The target was an ACB domain-containing protein from Synchytrium.

Target sequence: MCCKRLLVRSWIGQRTPSARSIHHIKCADFIQRAPKEPAPGFKPLSNAQRLEFYAAYKQGTIGKNTTDKPGMFNLEGRYKWDAWTQLGDMTPEAAMQKYVDLAIPFLKQFAGMSDEDLDKYISTFKPESRQDEVKKLIAELKEFAATL

Starting nanobody, numbered sequentially along the chain: QVQLVESGGGLVQAGGSLRLSCAVSGRTSSLDAMGWFRQAPGKEREFVAGISLGDGRTYVADSAKGRFTISRDNAKNSVYLQMDSLKPEDTALYYCAARSFYFDDDLSREEYYSYWGQGTQVTVSS

Here is the predicted structure of the unmutated complex.
């Protein structure tokens, strides 16, 4: 189930998404797309933070976890399941806000990088054709982060 | 850094089979999915098949459903695309791609794939 599809469905009766829903859609899109390699002055997400994003995303898009816990041989699935379950009765709206709050400090790191550091970072991406895409993405990320 | 190297492309007659391989190296522990995309001359790049590295769930595009199978070998850090019943319209440059981060279950969104190979050519003659 895709975040964009579920969020769109949540406002189908109004045909106009709320400002909060638009921020969640953009935050989810940018977090998923953002480069995640370490760089000077850029702190990547820890495994714990990644699970927090996962849980907030699932609670915000689906709601409370009612699924069976994965078997013991699926360790990643069990970590995800536990993280989602721990949110309990948190409303989808509150979970969407939690997602935005988690995203802000990570996304704002791109706004704080110097042009020199960005050029060095971009140069590490392969193949070279990917570098132009990364440069454009970071420009979009910086512009979006300024609105937060 | 993650690096992806495709192999197994070539020339094959319609109705034939090929198996594409994607060797993954570097910082692979953060990856949550792998996918195959293709681009035919004069067309936009399109999703072919994807696999979740967490739970092994797969998704195959409608144009390839029933003919193509995606699989993985964790011991070799490799992902495979078995292509059967090939048609001339399957002729394309095939790319392996990798995605990090857990939270979006839609395997077909190419803009979410951060790492790409250089591609391997598949040509299906009639």
């Amino acid at each position: 189930m895709c975040c964009k599809r579920l969020l769109v469905r949540s406002w189908i009766g109004q045909r106009t998404p709320s400002a909060r829903s638009i921020h969640h859609i953009k935050c989810a899109d940018f977090i998923q797309r953002a480069p995640k390699e370490p760089a000077p002055g850029f702190k990547p997400l820890s495994n714990a933070q990644r699970l927090e994003f996962y849980a907030a995303y699932k609670q915000g898009t689906i709601g409370k976890n009612t699924t069976d816990k994965p078997g013991m041989f699926n360790l990643e699935g069990r970590y995800k399941w536990d993280a989602w379950t721990q949110l309990g009765d948190m409303t989808p709206e509150a979970a969407m806000q939690k997602y935005v709050d988690l995203a802000i400090p990570f996304l704002k790191q791109f706004a704080g990088m110097s042009d020199e550091d960005l050029d060095k970072y971009i140069s590490t991406f392969k193949p070279e054709s990917r570098q132009d895409e990364v440069k454009k993405l970071i420009a979009e990320l910086k512009e979006f982060a300024a609105t937060l | 850094q993650v690096q992806l190297v495709e192999s197994g492309g070539g020339l094959v007659q319609a109705g034939g089979s090929l198996r594409l391989s994607c060797a993954v190296s570097g910082r692979t522990s953060s990856l949550d999915a792998m996918g195959w995309f293709r681009q035919a001359p004069g067309k936009e790049r399109e999703f072919v098949a994807g696999i979740s590295l967490g739970d092994g769930r797969t998704y195959v595009a409608d144009s390839a459903k029933g003919r193509f199978t995606i699989s993985r070998d964790n011991a070799k850090n490799s992902v495979y695309l078995q292509m059967d019943s090939l048609k001339p319209e399957d002729t394309a440059l095939y790319y392996c791609a990798a995605r990090s981060f857990y939270f979006d279950d839609d395997l077909s969104r190419e803009e979410y794939y951060s790492y790409w190979g250089q591609g391997t050519q598949v040509t299906v003659s009639s």

Nothing here was measured, as all structures and effects on binding came from a model's predictions.

The first mutant combined G54R, D104P and Y115N, and was predicted to weaken binding. In the parent sequence, Gly54 of CDR2 and Asp104 of CDR3 only grazed the target, while Tyr115 of CDR3 hydrogen-bonded to target Glu37. The shorter asparagine may have fallen short of that partner, and proline restricts a loop's backbone, but the mutant could not be placed reliably enough to tell. The parent was kept.

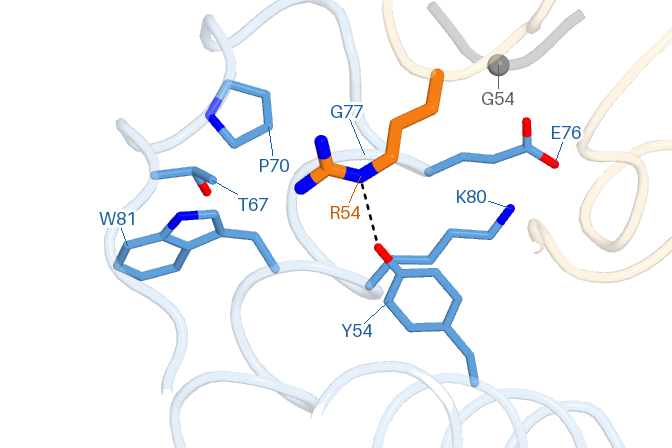
G54R near target Tyr54, Glu76 and Lys80, with the old side chain in gray, the new one in orange and target residues in blue. The close-ups each come from a single predicted structure, whose polar contacts are dashed; a bond that most other predictions lack is treated as absent in the text.

With S100G, F101G and Y115F, all in CDR3, the modelled interaction got weaker, and its geometry was uncertain. Binder Ser100 had just brushed target Lys36, but Phe101 had rested against target Ile31, Lys36, Leu45, Arg50 and Phe53. Glycine offers nothing to fill that space, and phenylalanine at 115 lacks the hydroxyl for bonding to target Glu37. Either loss could have mattered.

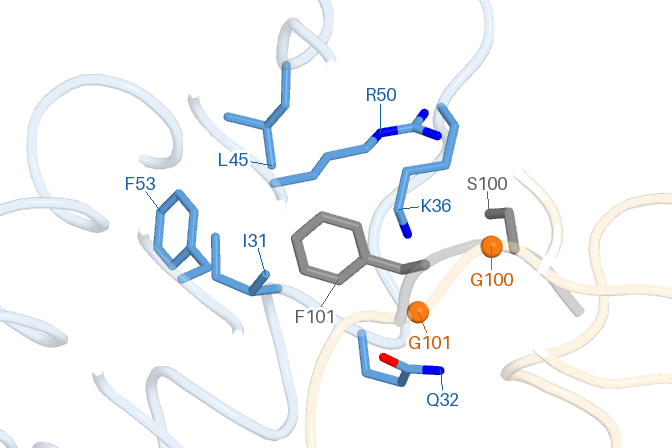
F101G and S100G beside target Ile31, Lys36, Arg50 and Phe53.

R27E, D55E and E111Y together were expected to reduce affinity. Binder Arg27 in CDR1 had lain at the edge of target Lys36, Glu37 and Pro38, and Asp55 in CDR2 had skimmed target Asn74. Glu111 in CDR3 had leaned on target Arg33, close to the like-charged Asp29. Tyrosine removed that charge, but a new acid at 27 may have been repelled by target Glu37. No dependable complex emerged to test the idea.

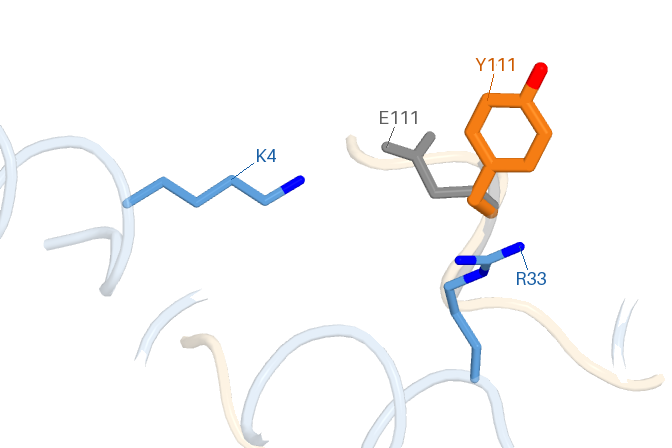
E111Y overlaid on the parent's pose, with target Lys4 and Arg33.

A mutant carrying L53N, F103D and Y113G was less likely to bind, by the model, and found no clear position on the target. Binder Leu53 in CDR2 and Tyr113 in CDR3 had made only marginal contact, whereas Phe103 had nestled among target Ala28, Gln32, Tyr57 and Tyr99. Burying a carboxylate in place of an aromatic ring is costly, making F103D the likeliest cause, though it was not tested alone.

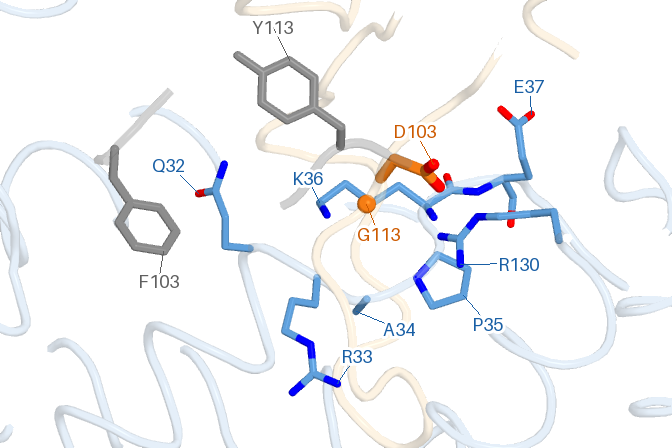
F103D and Y113G overlaid on the parent's pose, with target Gln32, Lys36 and Arg130.

The pair S52T and E111S was predicted to strengthen binding, and this mutant became the parent sequence. Binder position 52, in CDR2, had no lasting contact before or after. Ser111 touched target Arg33 only lightly, but it no longer held a negative charge beside target Asp29. That relief may have outweighed both the reduced packing and the loss of a backbone hydrogen bond from binder Ser30 to target Arg50.

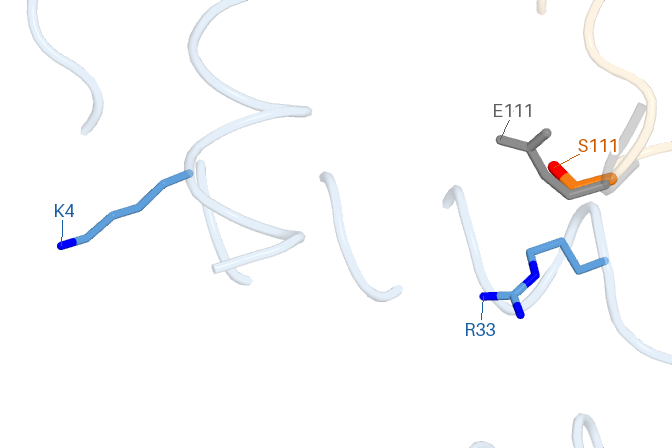
E111S with target Lys4 and Arg33.

When D55Q, F101S and Y112L were introduced, the modelled interaction got much weaker, with no trustworthy arrangement of the chains. Binder Asp55 had been peripheral, but Phe101 had covered target Ile31, Lys36, Arg50 and Phe53, and Tyr112 in CDR3 had lain against target Gln32 and Arg33. Removing both rings probably cost much of the loop's packing, echoing the earlier result with glycine at 101.

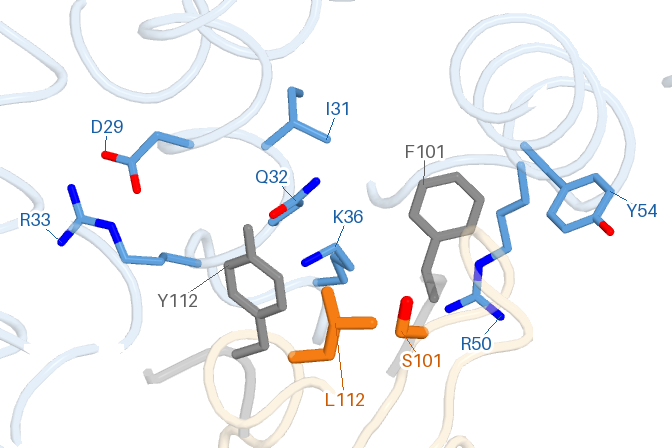
F101S and Y112L with target Ile31, Gln32, Arg33 and Arg50.

R27H with R109G left the nanobody less likely to bind, by the model. In this parent, binder Arg27 formed a salt bridge with target Glu37 and rested on Pro38, while Arg109 in CDR3 had no persistent partner. Histidine is shorter and mostly uncharged, so it would be a poor substitute in that bridge, although the mutant's placement was too uncertain to show this.

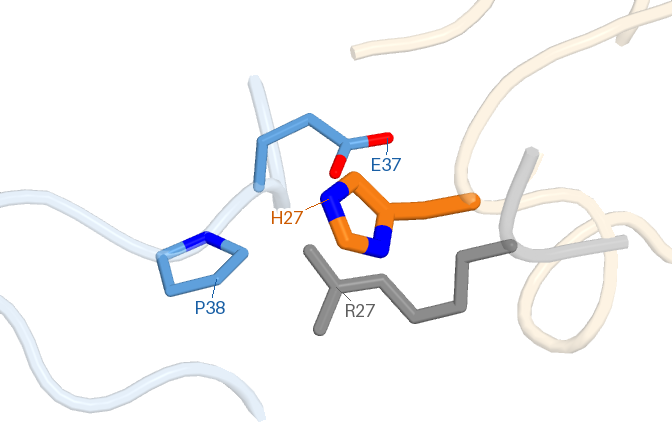
R27H beside target Glu37 and Pro38.

The CDR3 substitutions Y102F and Y112R were expected to reduce affinity sharply, and gave no credible complex. Binder Tyr102 had only light contact with target Gln32, Tyr54 and Lys80, so losing its hydroxyl seemed the smaller change. Arginine at 112 replaced a ring lying on target Gln32 and Arg33, and could have been repelled by the latter.

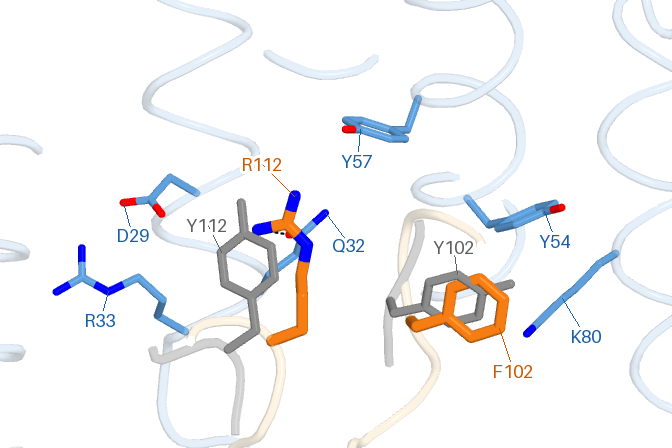
Y102F and Y112R with target Asp29, Gln32, Arg33 and Lys80.

With Y102L, S111Q and S114D in CDR3, the modelled interaction got stronger, and all three were carried forward. Binder Leu102 settled against target Gln32, and Gln111 restored packing on target Arg33 without an acidic charge. Asp114 kept the serine's backbone hydrogen bond to target Arg130 and added packing and a salt bridge with target Lys36, which binder Ser100 now pressed against too. The charge pair offered an attractive explanation, but its contribution was not isolated.

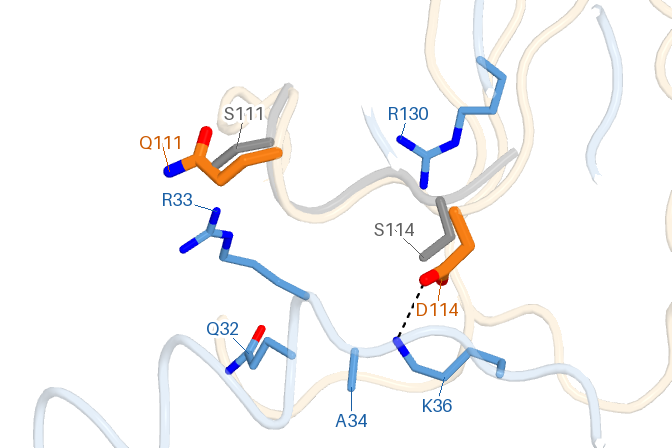
S114D and S111Q with target Arg33, Lys36 and Arg130.

F101W, L102G and E110D, also in CDR3, were together expected to enhance affinity, and gave the new parent sequence. Binder Phe101 had by now packed only on target Arg50. The larger tryptophan reached target Leu51, Glu76 and Lys80 as well, and hydrogen-bonded to Glu76, something a phenyl ring cannot do. Gly102 gave up the leucine's packing on target Gln32, but may have let the loop adjust, since binder Phe103 gained a backbone hydrogen bond to that glutamine. Position 110 had no stable contact with either acid.

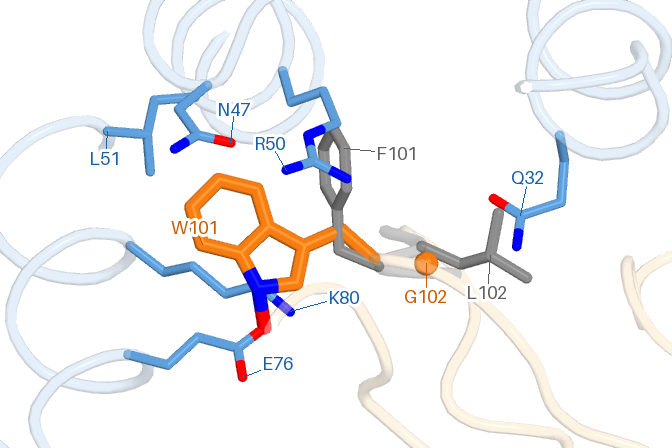
F101W and L102G with target Gln32, Arg50, Leu51, Glu76 and Lys80.

Adding M34V and S100A made the nanobody more likely to bind, by the model, and both were retained. Binder position 34, in CDR1, made no regular contact in either form, and Ala100 lay against target Lys36 just as serine had. The contacts did not explain the gain.

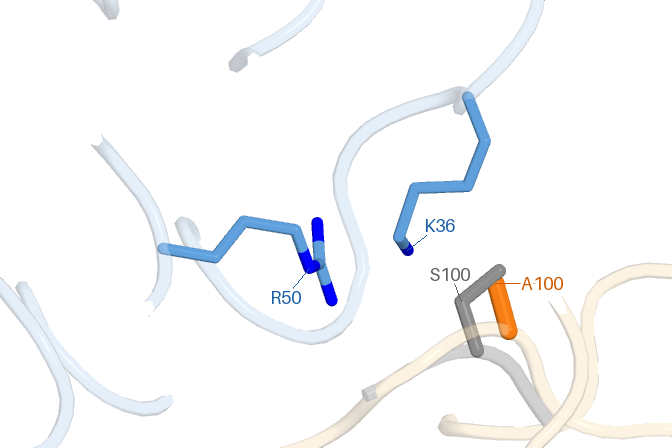
S100A with target Lys36 and Arg50.

G102E, D105H and Y113D in CDR3 were predicted to weaken binding greatly, and the mutant could not be positioned with confidence. The original residues had only skirted the target: Gly102 at its Gln32, Arg50 and Lys80, Asp105 at its Lys58, and Tyr113 at its Arg130. Lost contacts therefore explained little, and placing acids near basic target residues was evidently no guarantee of improvement.

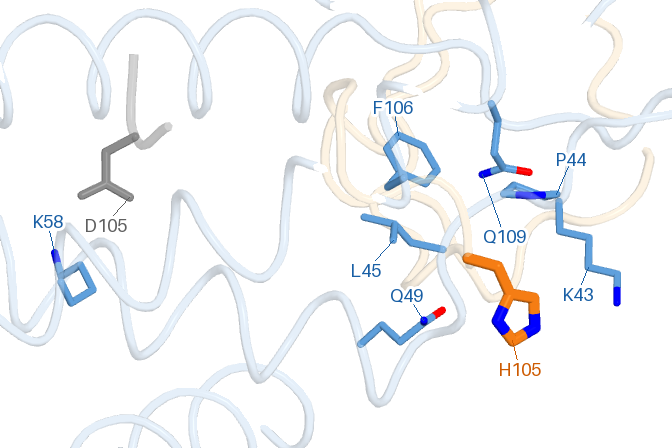
D105H overlaid on the parent's pose, with target Leu45, Gln49 and Lys58.

Y112W and D114Y made the modelled interaction much weaker. Binder Trp112 preserved the tyrosine's hydrogen bond to target Asp29 and its packing on Gln32 and Arg33, though not on Asp29. Tyr114 spread across target Ala34 to Glu37 and Phe125, and hydrogen-bonded to target Tyr121 and the Lys36 backbone. A like-charge approach between binder Asp32 and target Glu76 also disappeared. The salt bridge to target Lys36 was gone, however, and may have been worth more than these gains. More contact did not mean a better design.

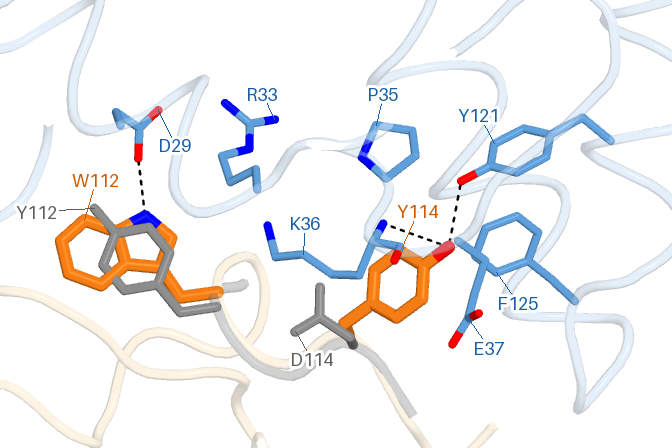
D114Y and Y112W with target Asp29, Arg33, Lys36 and Phe125.

Pairing D114Y with Y112S was expected to lower affinity greatly, and left the binding mode unresolved. Serine was probably too small to reproduce binder Tyr112's contacts with target Asp29, Gln32 and Arg33, and tyrosine at 114 could not form a salt bridge with target Lys36. Because both D114Y mutants also altered position 112, the two effects could not be separated.

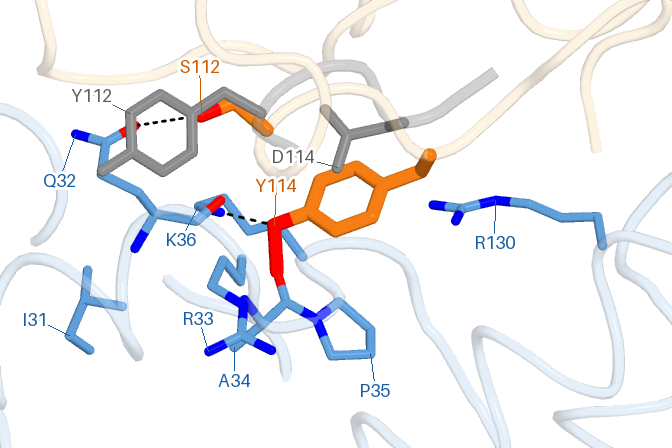
D114Y and Y112S with target Gln32, Arg33, Lys36 and Arg130.

T52S with Q111S left predicted binding essentially unchanged, so the parent sequence stayed. Binder position 52 again had no consistent contact, and Ser111 rested on target Arg33 as glutamine had. This suggested that either small or longer neutral polar residues suited position 111, and that the earlier gain owed more to removing its glutamate than to threonine at 52.

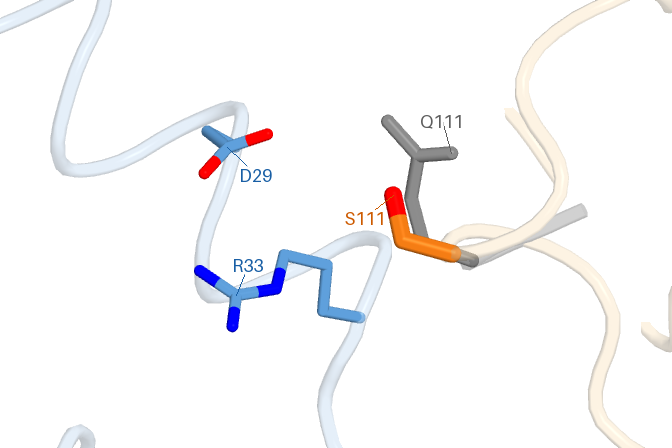
Q111S with target Asp29 and Arg33.

The best design overall was the mutant that added M34V and S100A, which also carried S52T, F101W, Y102G, E110D, E111Q and S114D relative to the start. It had a confidently modelled interface and was predicted to bind far more strongly than the starting nanobody.

Final sequence: QVQLVESGGGLVQAGGSLRLSCAVSGRTSSLDAVGWFRQAPGKEREFVAGITLGDGRTYVADSAKGRFTISRDNAKNSVYLQMDSLKPEDTALYYCAARAWGFDDDLSRDQYYDYWGQGTQVTVSS

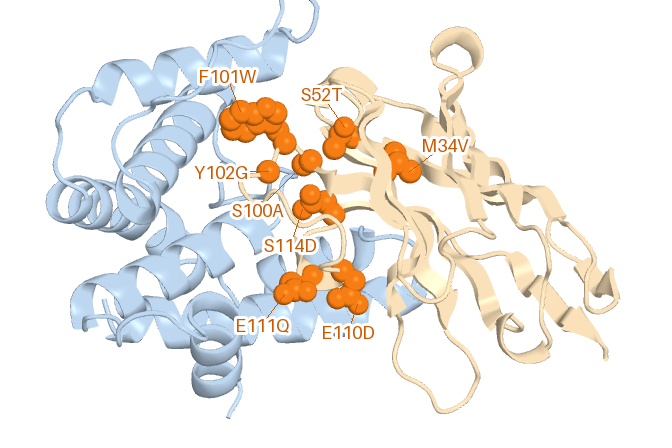
The whole final complex, with the target in pale blue, the binder in pale orange and side chains that differ from the start as orange spheres.

The predictions favored an interface carried by CDR3, although every lesson came from combined substitutions. At binder position 101 they favored a large aromatic residue, with tryptophan lying on target Arg50, Leu51 and Lys80 and hydrogen-bonding to Glu76. They favored phenylalanine at 103, against target Ile31, Gln32, Arg50, Phe53 and Tyr54, and tyrosine at 112, over target Asp29, Gln32 and Arg33. An aspartate at 114 paired with target Lys36, and a tyrosine at 115 offered its hydroxyl to target Glu37. Small residues served at 100 and 102, and a neutral polar one at 111. The binder's framework added support, with Arg45 forming a salt bridge to target Glu133 and Trp116 resting on target Arg130.

The changes to avoid, by the model, were shrinking 101, putting an acid at 103 or at 111 beside target Asp29, and trading the charge at 114 for bulk. Every mutant that replaced binder Arg27, Tyr112, Tyr113 or Tyr115 was also predicted to bind more weakly, so the predictions favored leaving those residues in place.